The starting design is a 93-residue minibinder against a putative short chain dehydrogenase from Leptomonas pyrrhocoris, shown here as what may be a single domain.

Target: MSHELINKIAFITGAGAGLGRGISELCFERGCSVFLADVNGASVEKLAVTLNAGKHAVEGQRAVAAALDVSNEQQWTTVVDACKSAFGRIDILVCDAGWHAMAPLEHVTLDIWNRMMNINAFGVLLGMRTVAPLMKA

Starting binder: DVFDEDDILVFDEDDTLEEVFRKLFKRAQEKLEEDDNAVVGVAAILPNPDDPDDKYPVMLAFHNPDFDEDDDKEAAKSFLEFMEKAVEIAENN

In silico complex, binder last:
């Protein structure tokens, strides 16, 4: 069992369902505190309650949740401030990018790829820019 | 092995955010074209703005939209192993 994640703070977008929820659960099991962000605030709030009530690998680890539309700059600022208040830093940023328009390979063109990535990638760029001041731990 | 060391890109303070973004997403596209499309993960190891020798991972997870709960758990385990590797690289660079 690896110890690389013990006492790390992971900020995870798309945490309310699917792959992002699975990553969030496993990070917590491995000793991370997790900041769970999703446009579905109720989903990440429920996950945070479940994780905090369950088994902890590390004393003091916590899950905190917030609603976040990753394309919204003001929401990024608000949510990152909440993360700063809760944890004081971020060690790992995980962006669960929606690759849902990826048709079978025979239909993926550079234009389709670029359009989908531009829509989803703006949120990644906002995330990288907004969290950078907090990543100095 | 779903992930390899070529999926973790290390950057320094001379790299602009635009270049980081372009390289990271180009690598993701290459991985998706390899017809191994259940989950693709890539990572950028970025310098801390206040201390370029103190680096941190930014990770992207790309997933097939047809994922269900069972597929998500297996993919998440693989991504966690990749994440642990990226953290190790960030701490050693």

The binder's third strand pairs, backbone to backbone, with the target strand around Leu93 and Cys95. On one side, binder helix 1 covers target Ala121, Leu125 and Met128; on the other, helix 2 lies along target Ile23, Leu26 and Cys27. Nothing here is measured: the structures are computed, and each effect comes from comparing how a prediction model rates the interfaces. Every candidate carries substitutions in the best binder so far, the incumbent.

What happens with Glu33Asp in helix 1 and Glu88Asp in helix 2?

Result: Predicted binding is about the same, and the incumbent stays. Binder position 33 loses only a marginal touch on target Leu105. Asp88 is shorter than glutamate but still sets a negative charge beside target Glu4.

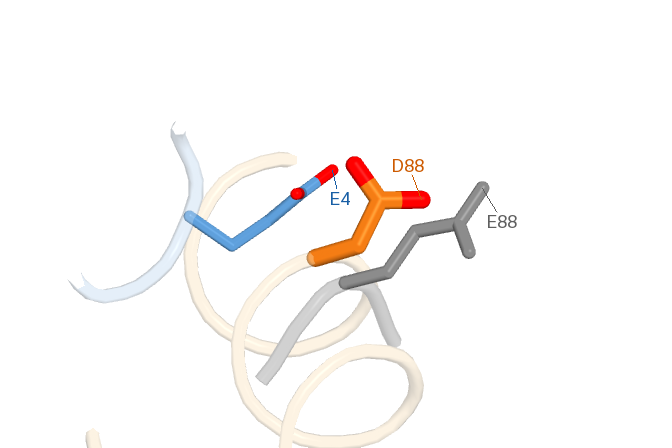
Glu88Asp near target Glu4, with the old side chain gray, the new one orange and target residues blue. The close-ups each come from a single predicted structure, whose polar contacts are dashed; the text follows the consensus of the predictions, so the two can differ.

How does the binder take Leu60Tyr in strand 3 and Pro65Leu in the following loop?

Result: This candidate is less likely to bind, by the model, and is dropped. Tyr60 meets target Cys95 and Val124 as leucine did, but its ring may crowd them. Leu65 gives up proline's packing on target Trp99 and only grazes His100.

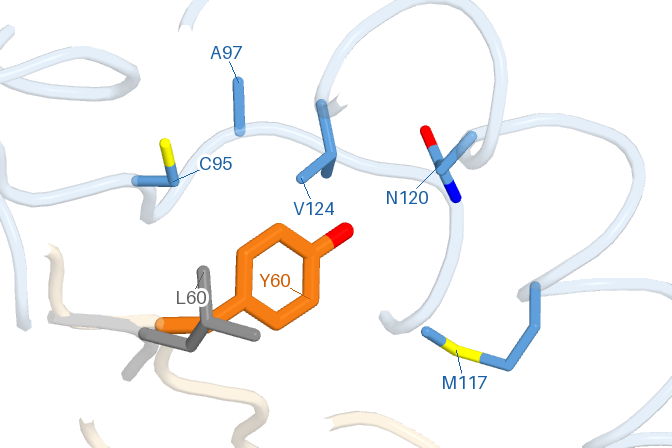
Leu60Tyr among target Cys95, Ala97, Met117, Asn120 and Val124.

What about Leu60Asn with Phe62Val, both in strand 3?

Result: The pair is predicted to stabilize the complex, and the candidate becomes the incumbent. Asn60 only brushes target Cys95 and Val124, and Val62 loses the ring's contacts with target Ala97, Trp99 and Met117. Binder His63, however, gains packing on target His100 and a backbone hydrogen bond to Ala101. Smaller side chains may let the strand settle differently.

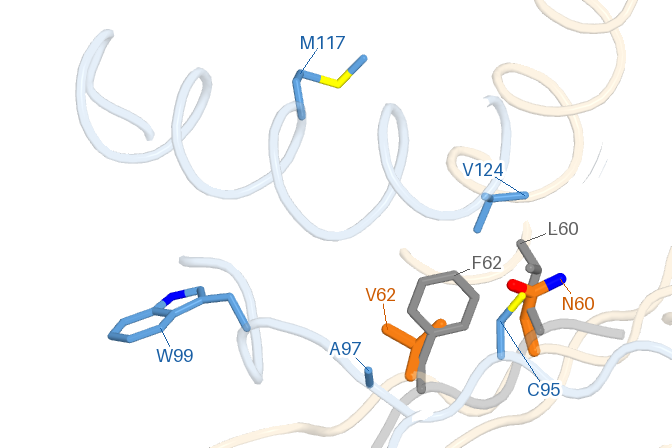
Phe62Val and Leu60Asn with target Cys95, Ala97, Trp99, Met117 and Val124.

Where do Phe21Tyr in helix 1 and Phe79Tyr, Leu80Pro and Glu91His in helix 2 lead?

Result: Predicted binding is far weaker, so none is kept. Tyr21 retains its contacts and adds target Trp99, but Tyr79 loses target Val94, and His91 loses the salt bridge to target Lys8. Pro80 leaves target Ile23 and Cys27; since proline disrupts helices, it is a natural suspect.

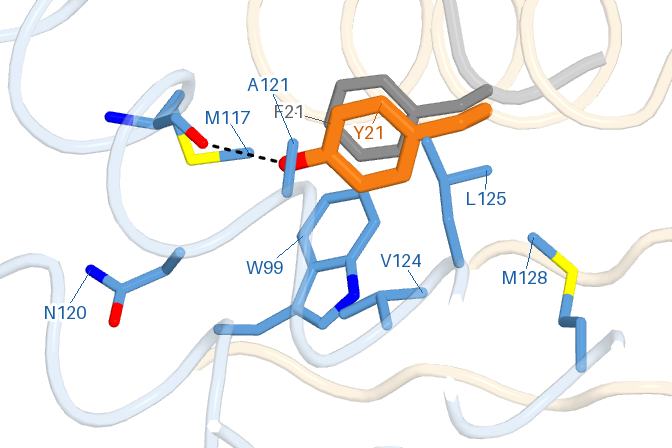
Phe21Tyr beside target Trp99, Ala121, Val124, Leu125 and Met128.

Suppose we combine Phe25Gln in helix 1, Asn48Arg in a loop, and Pro57Ile and Met59Leu in strand 3?

Result: This candidate is superior by the score and takes over as incumbent. Arg48 forms a salt bridge with target Asp91 and a hydrogen bond to the backbone of Ile90, despite nearby Arg89. Ile57 supplies the backbone NH that proline lacks, and strand pairing extends to target Asp91. Leu59 preserves its backbone bonds, Gln25 reaches target Ala121, and binder Asp54 now pairs with target Arg89. No single substitution can be credited.

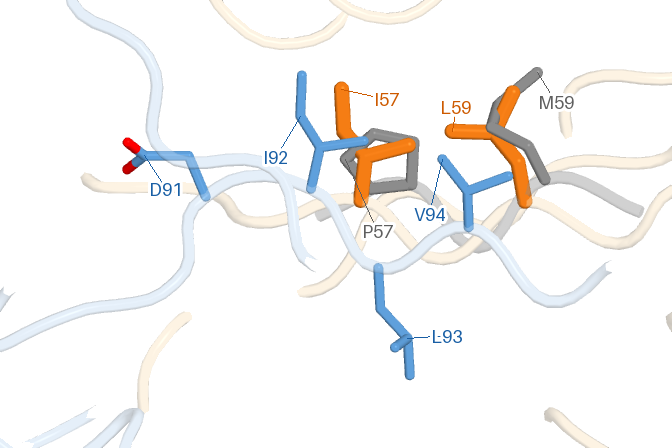
Met59Leu and Pro57Ile along target Asp91, Ile92, Leu93 and Val94.

What follows from Ile57Met in strand 3 and Asp66Leu in a loop?

Result: The candidate is about as likely to bind, by the model, and the incumbent stands. Met57 keeps the backbone bonds and adds packing on target Ile92, while Leu66 finds target Val108 and Trp113. The contacts do not explain why this brings no gain.

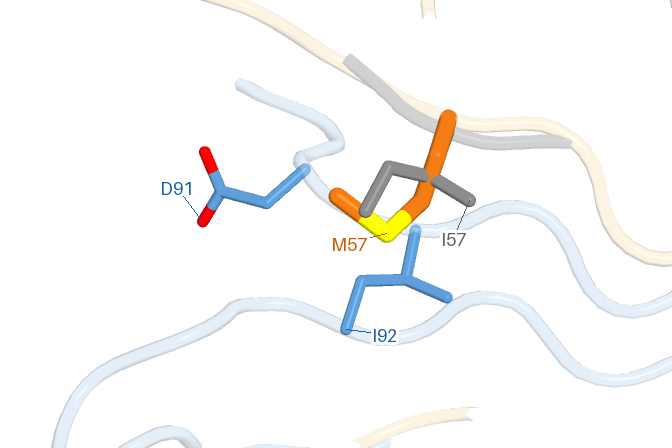
Ile57Met next to target Asp91 and Ile92.

How do Tyr56Leu and Val62Asp in strand 3 fare alongside Val87Tyr and Glu88Tyr in helix 2?

Result: They are predicted to destabilize the complex greatly and are discarded. Leu56 trades target Met135 for Ile90, Val131 and Ala132. Tyr87 gains a hydrogen bond to target Lys8, and Tyr88 removes the like charge near Glu4. Asp62 puts a charge where valine skimmed hydrophobic target Met117, which may be costly, and binder His63 loses its bond to target Asp96.

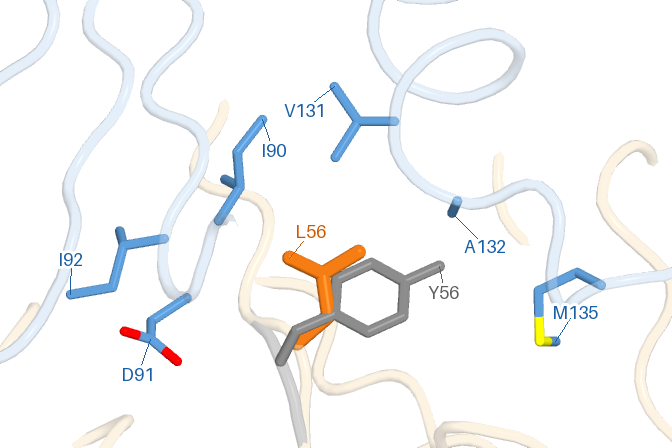
Tyr56Leu with target Ile90, Asp91, Val131, Ala132 and Met135.

What do Asp72Ser and Glu84Ile do in helix 2?

Result: By the score the candidate is level with the incumbent, which stays. Ser72 rests on target Gly18 as aspartate did. Ile84 still lies against target Glu4 and Leu5 but cannot form the salt bridge to Arg30, suggesting that this bridge is dispensable.

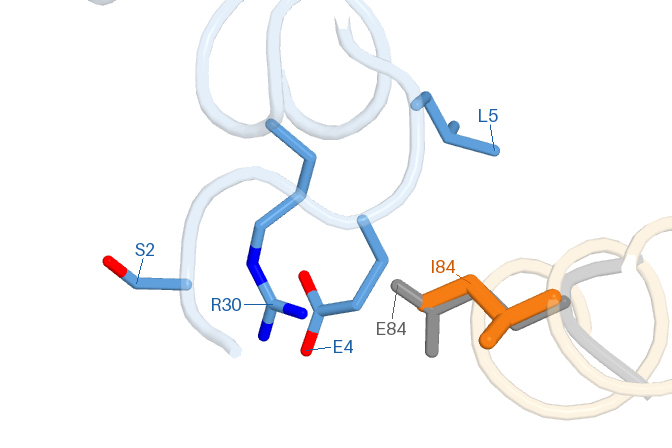
Glu84Ile near target Ser2, Glu4, Leu5 and Arg30.

And Ala61Leu in strand 3 with Phe79Met in helix 2?

Result: Predicted binding is essentially unchanged, and neither is adopted. Leu61 keeps its backbone bond to target Cys95 and reaches Leu19. Met79 holds target Ile23 but loses Val94, which binder Leu59 and Met83 now contact, perhaps compensating.

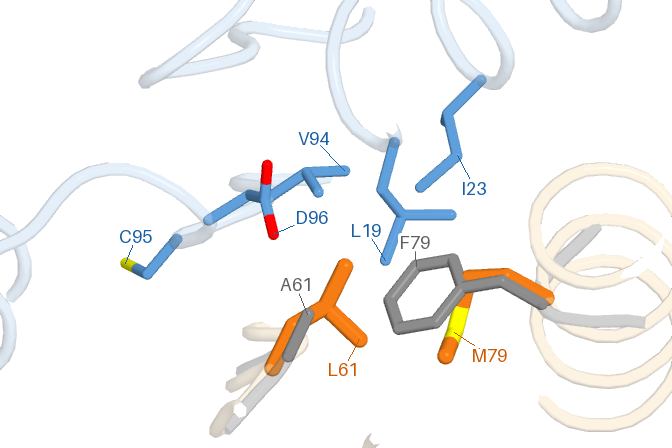
Ala61Leu and Phe79Met with target Leu19, Ile23, Val94, Cys95 and Asp96.

What comes of Ala76Trp and Met83Trp, both in helix 2?

Result: The candidate is much less likely to bind, by the model, and is set aside. Trp83 adds target Ala10 and Val94 to methionine's contacts, while Trp76 exchanges target Ile23 for Leu26. Binder Asp72 and Pro65 lose contact with target Gly18 and Met116, respectively. The bulky rings may wedge the helix out of its close fit.

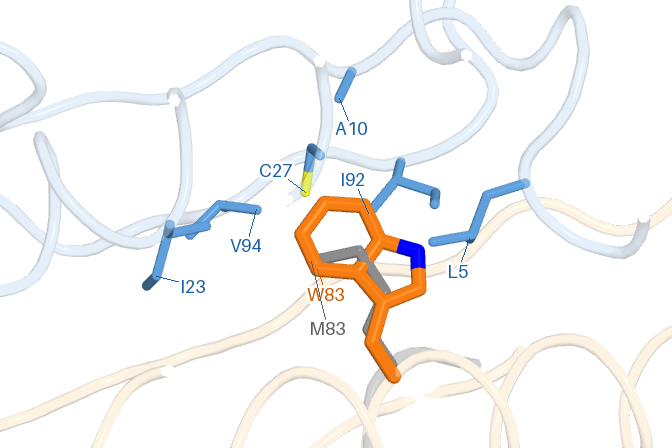
Met83Trp among target Leu5, Ala10, Ile23, Cys27, Ile92 and Val94.

What if Phe21Leu and Gln29Glu in helix 1 join Asp54Leu in a loop and Glu91Tyr in helix 2?

Result: This candidate is inferior by the score and is not kept. The binder shifts, and Leu21 no longer holds the hydrophobic patch of target Ala121, Val124, Leu125 and Met128. Glu29 loses only faint contacts, but positions 54 and 91 forfeit their salt bridges to target Arg89 and Lys8.

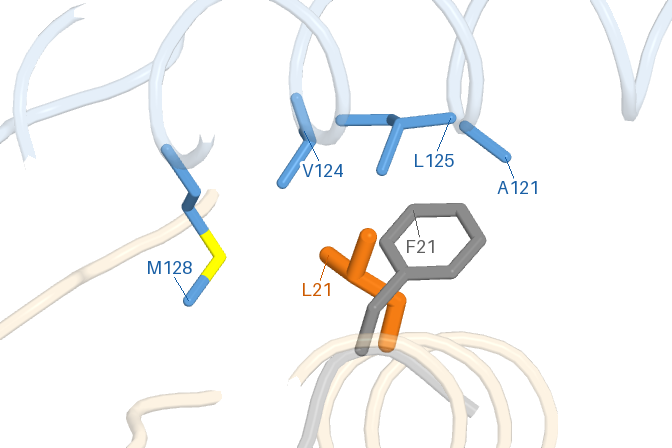
Phe21Leu with target Ala121, Val124, Leu125 and Met128.

How does the model treat Phe21Ile in helix 1, Asp50Phe in a loop, and Ala76Leu and Lys77Leu in helix 2?

Result: Predicted binding is weaker, and the incumbent remains. Ile21 covers only target Leu125 and Met128, apparently a poor stand-in for the ring. Phe50 loses a hydrogen bond to the backbone of target Ala137. Leu76 adds target Leu19, but Leu77 scarcely reaches Leu26, and binder Asp72 again leaves target Gly18.

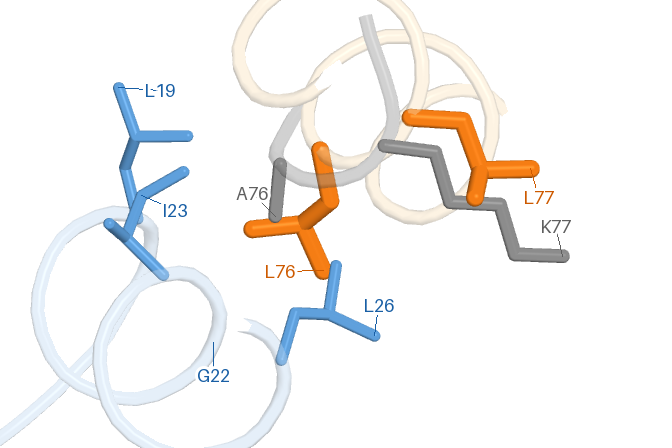
Ala76Leu and Lys77Leu against target Leu19, Gly22, Ile23 and Leu26.

What about Pro49Tyr and Asp54Glu in a loop, His63Tyr in strand 3 and Glu88His in helix 2?

Result: The set is predicted to destabilize the complex and is dropped. His88 replaces a like charge with a hydrogen bond to target Glu4. However, Tyr63 swaps the bond to target Asp96 for packing on Gly98 and His100, and Tyr49 loses target Met135. Glu54 keeps its charge yet misses target Arg89, so geometry seems to matter.

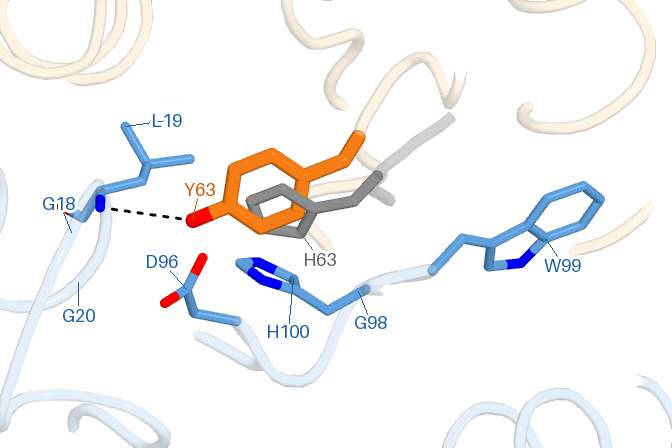
His63Tyr near target Leu19, Asp96, Gly98 and His100.

Where do we land with Phe21His in helix 1, Arg48Thr in a loop, Leu59Gln in strand 3 and Phe79Met in helix 2?

Result: By the model, this candidate is less likely to bind, so the incumbent holds. His21 keeps its neighbors and bonds to the backbone of target Ala121, but brings a polar ring into a hydrophobic patch. Thr48 loses the links to target Ile90 and Asp91, while Gln59 preserves strand pairing. Met79, again missing target Val94, was tolerated earlier, so the cost probably lies elsewhere.

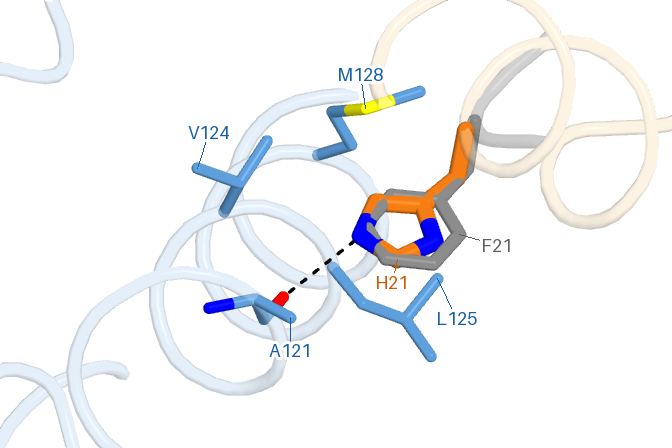
Phe21His beside target Ala121, Val124, Leu125 and Met128.

What happens with the loop substitutions Asp54Trp and Asp66Ile?

Result: The candidate is far inferior by the score and is discarded. Neither new side chain makes a lasting target contact. The salt bridge from position 54 to target Arg89 disappears, the binder shifts, and binder Arg48 loses its bond to target Ile90. Since position 66 accepted leucine earlier, Trp54 is the likelier cause.

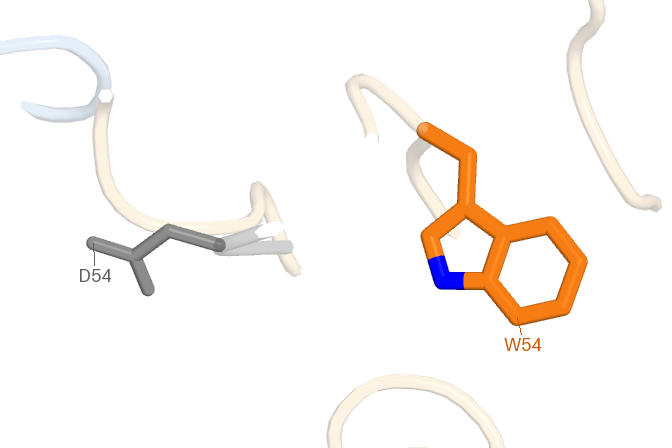
Asp54Trp, with the old binder laid onto the new pose and no target residue close enough to draw.

How do Arg48Asn and Glu69Tyr in loops combine with Glu88Gln and Glu91Gln in helix 2?

Result: Predicted binding is weaker, and the incumbent is retained. Asn48 bonds to the backbone of target Met135, giving up Ile90 and Asp91, and Gln91 loses the salt bridge to target Lys8. Tyr69, like glutamate, only grazes target Leu19. Gln88 gains a hydrogen bond to target Glu4, which apparently does not offset the losses.

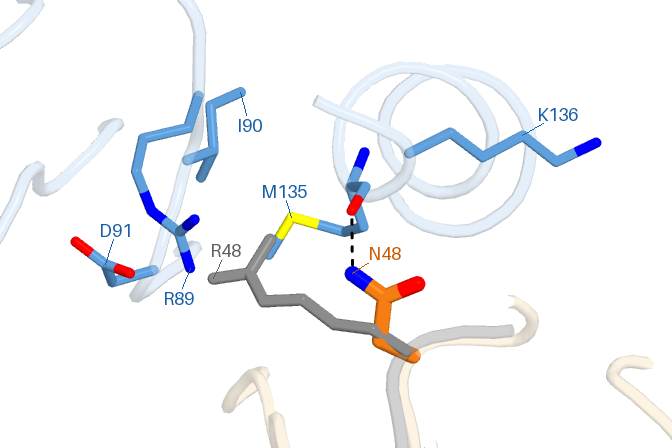
Arg48Asn with target Arg89, Ile90, Asp91, Met135 and Lys136.

What do Pro65Ile in a loop and Phe79Tyr in helix 2 bring?

Result: They are predicted to leave the complex about as stable, and are not adopted. Ile65 adds target Val108 to Trp113 and Met116. Tyr79 gains target Leu19 and a hydrogen bond to Asp96, but binder Ala61 loses its backbone bond to target Cys95, perhaps an even trade.

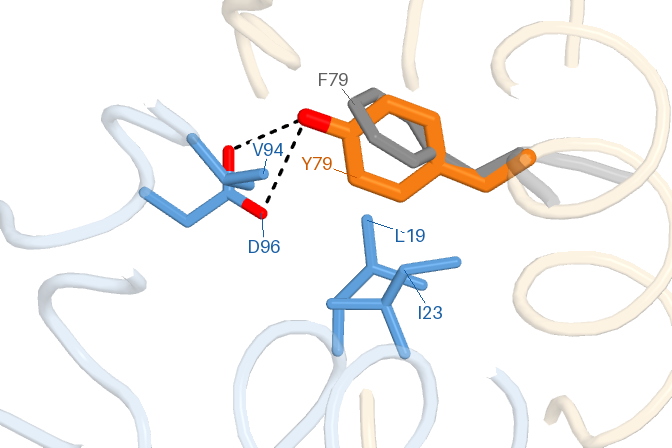
Phe79Tyr among target Leu19, Ile23, Val94 and Asp96.

What about Pro49Tyr in a loop, Asn60Trp and Ala61Trp in strand 3, and Phe79Gly in helix 2?

Result: This candidate is inferior by the score and is not kept. Tyr49 gains a backbone bond to target Lys136 but loses Met135. Trp60 trades its hydrogen bond to target Cys95 for packing on Ala121 and Val124, and Trp61 reaches target Leu19 and Ile23. Gly79 abandons target Ile23 and Val94 and may loosen the helix.

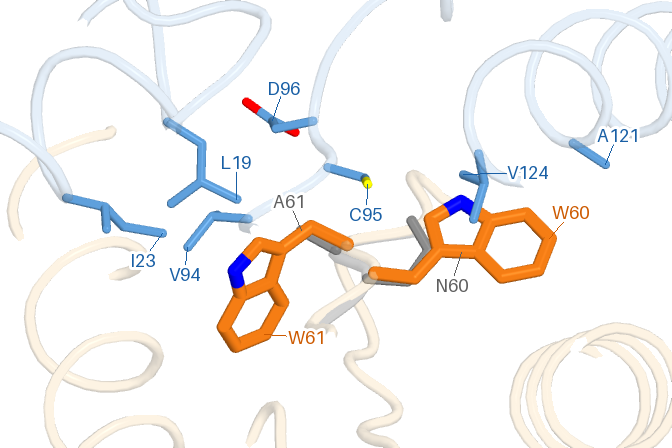
Ala61Trp and Asn60Trp with target Leu19, Ile23, Cys95, Asp96, Ala121 and Val124.

The best design overall carries Phe25Gln, Asn48Arg, Pro57Ile, Met59Leu, Leu60Asn and Phe62Val. Its interface is confidently modelled, and its predicted binding is far stronger than the starting design's.

Final binder: DVFDEDDILVFDEDDTLEEVFRKLQKRAQEKLEEDDNAVVGVAAILPRPDDPDDKYIVLNAVHNPDFDEDDDKEAAKSFLEFMEKAVEIAENN

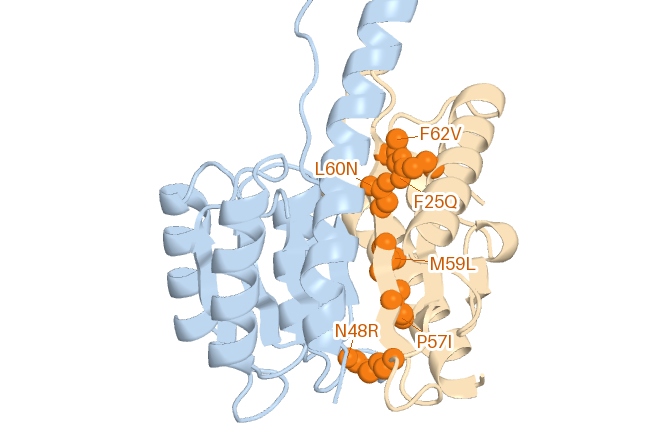
The final complex, target pale blue and binder pale orange, with side chains that differ from the start as orange spheres.

What does this target want, then? Because substitutions came in groups, these are inferences. The predictions favor a binder strand paired with target Asp91, Leu93 and Cys95, with a backbone NH available at binder position 57 and modest side chains at 60 and 62. They favor Phe21 on the hydrophobic patch around target Val124 and Met128, and hydrophobic residues at binder positions 79, 80 and 83 against the surface around target Ile23 and Cys27, with phenylalanine, methionine or tyrosine acceptable at 79. Around this core, they favor binder Arg48 opposite target Asp91, Asp54 opposite target Arg89, His63 opposite target Asp96, and Glu91 opposite target Lys8.

Designs fare worse in the predictions when they carry large rings at binder positions 60 or 83, bulk at 76, a negative charge at 62, or proline or glycine at the helical positions 80 and 79, respectively. Extra hydrophobic contact from the loop at 65 and 66 brings no evident gain.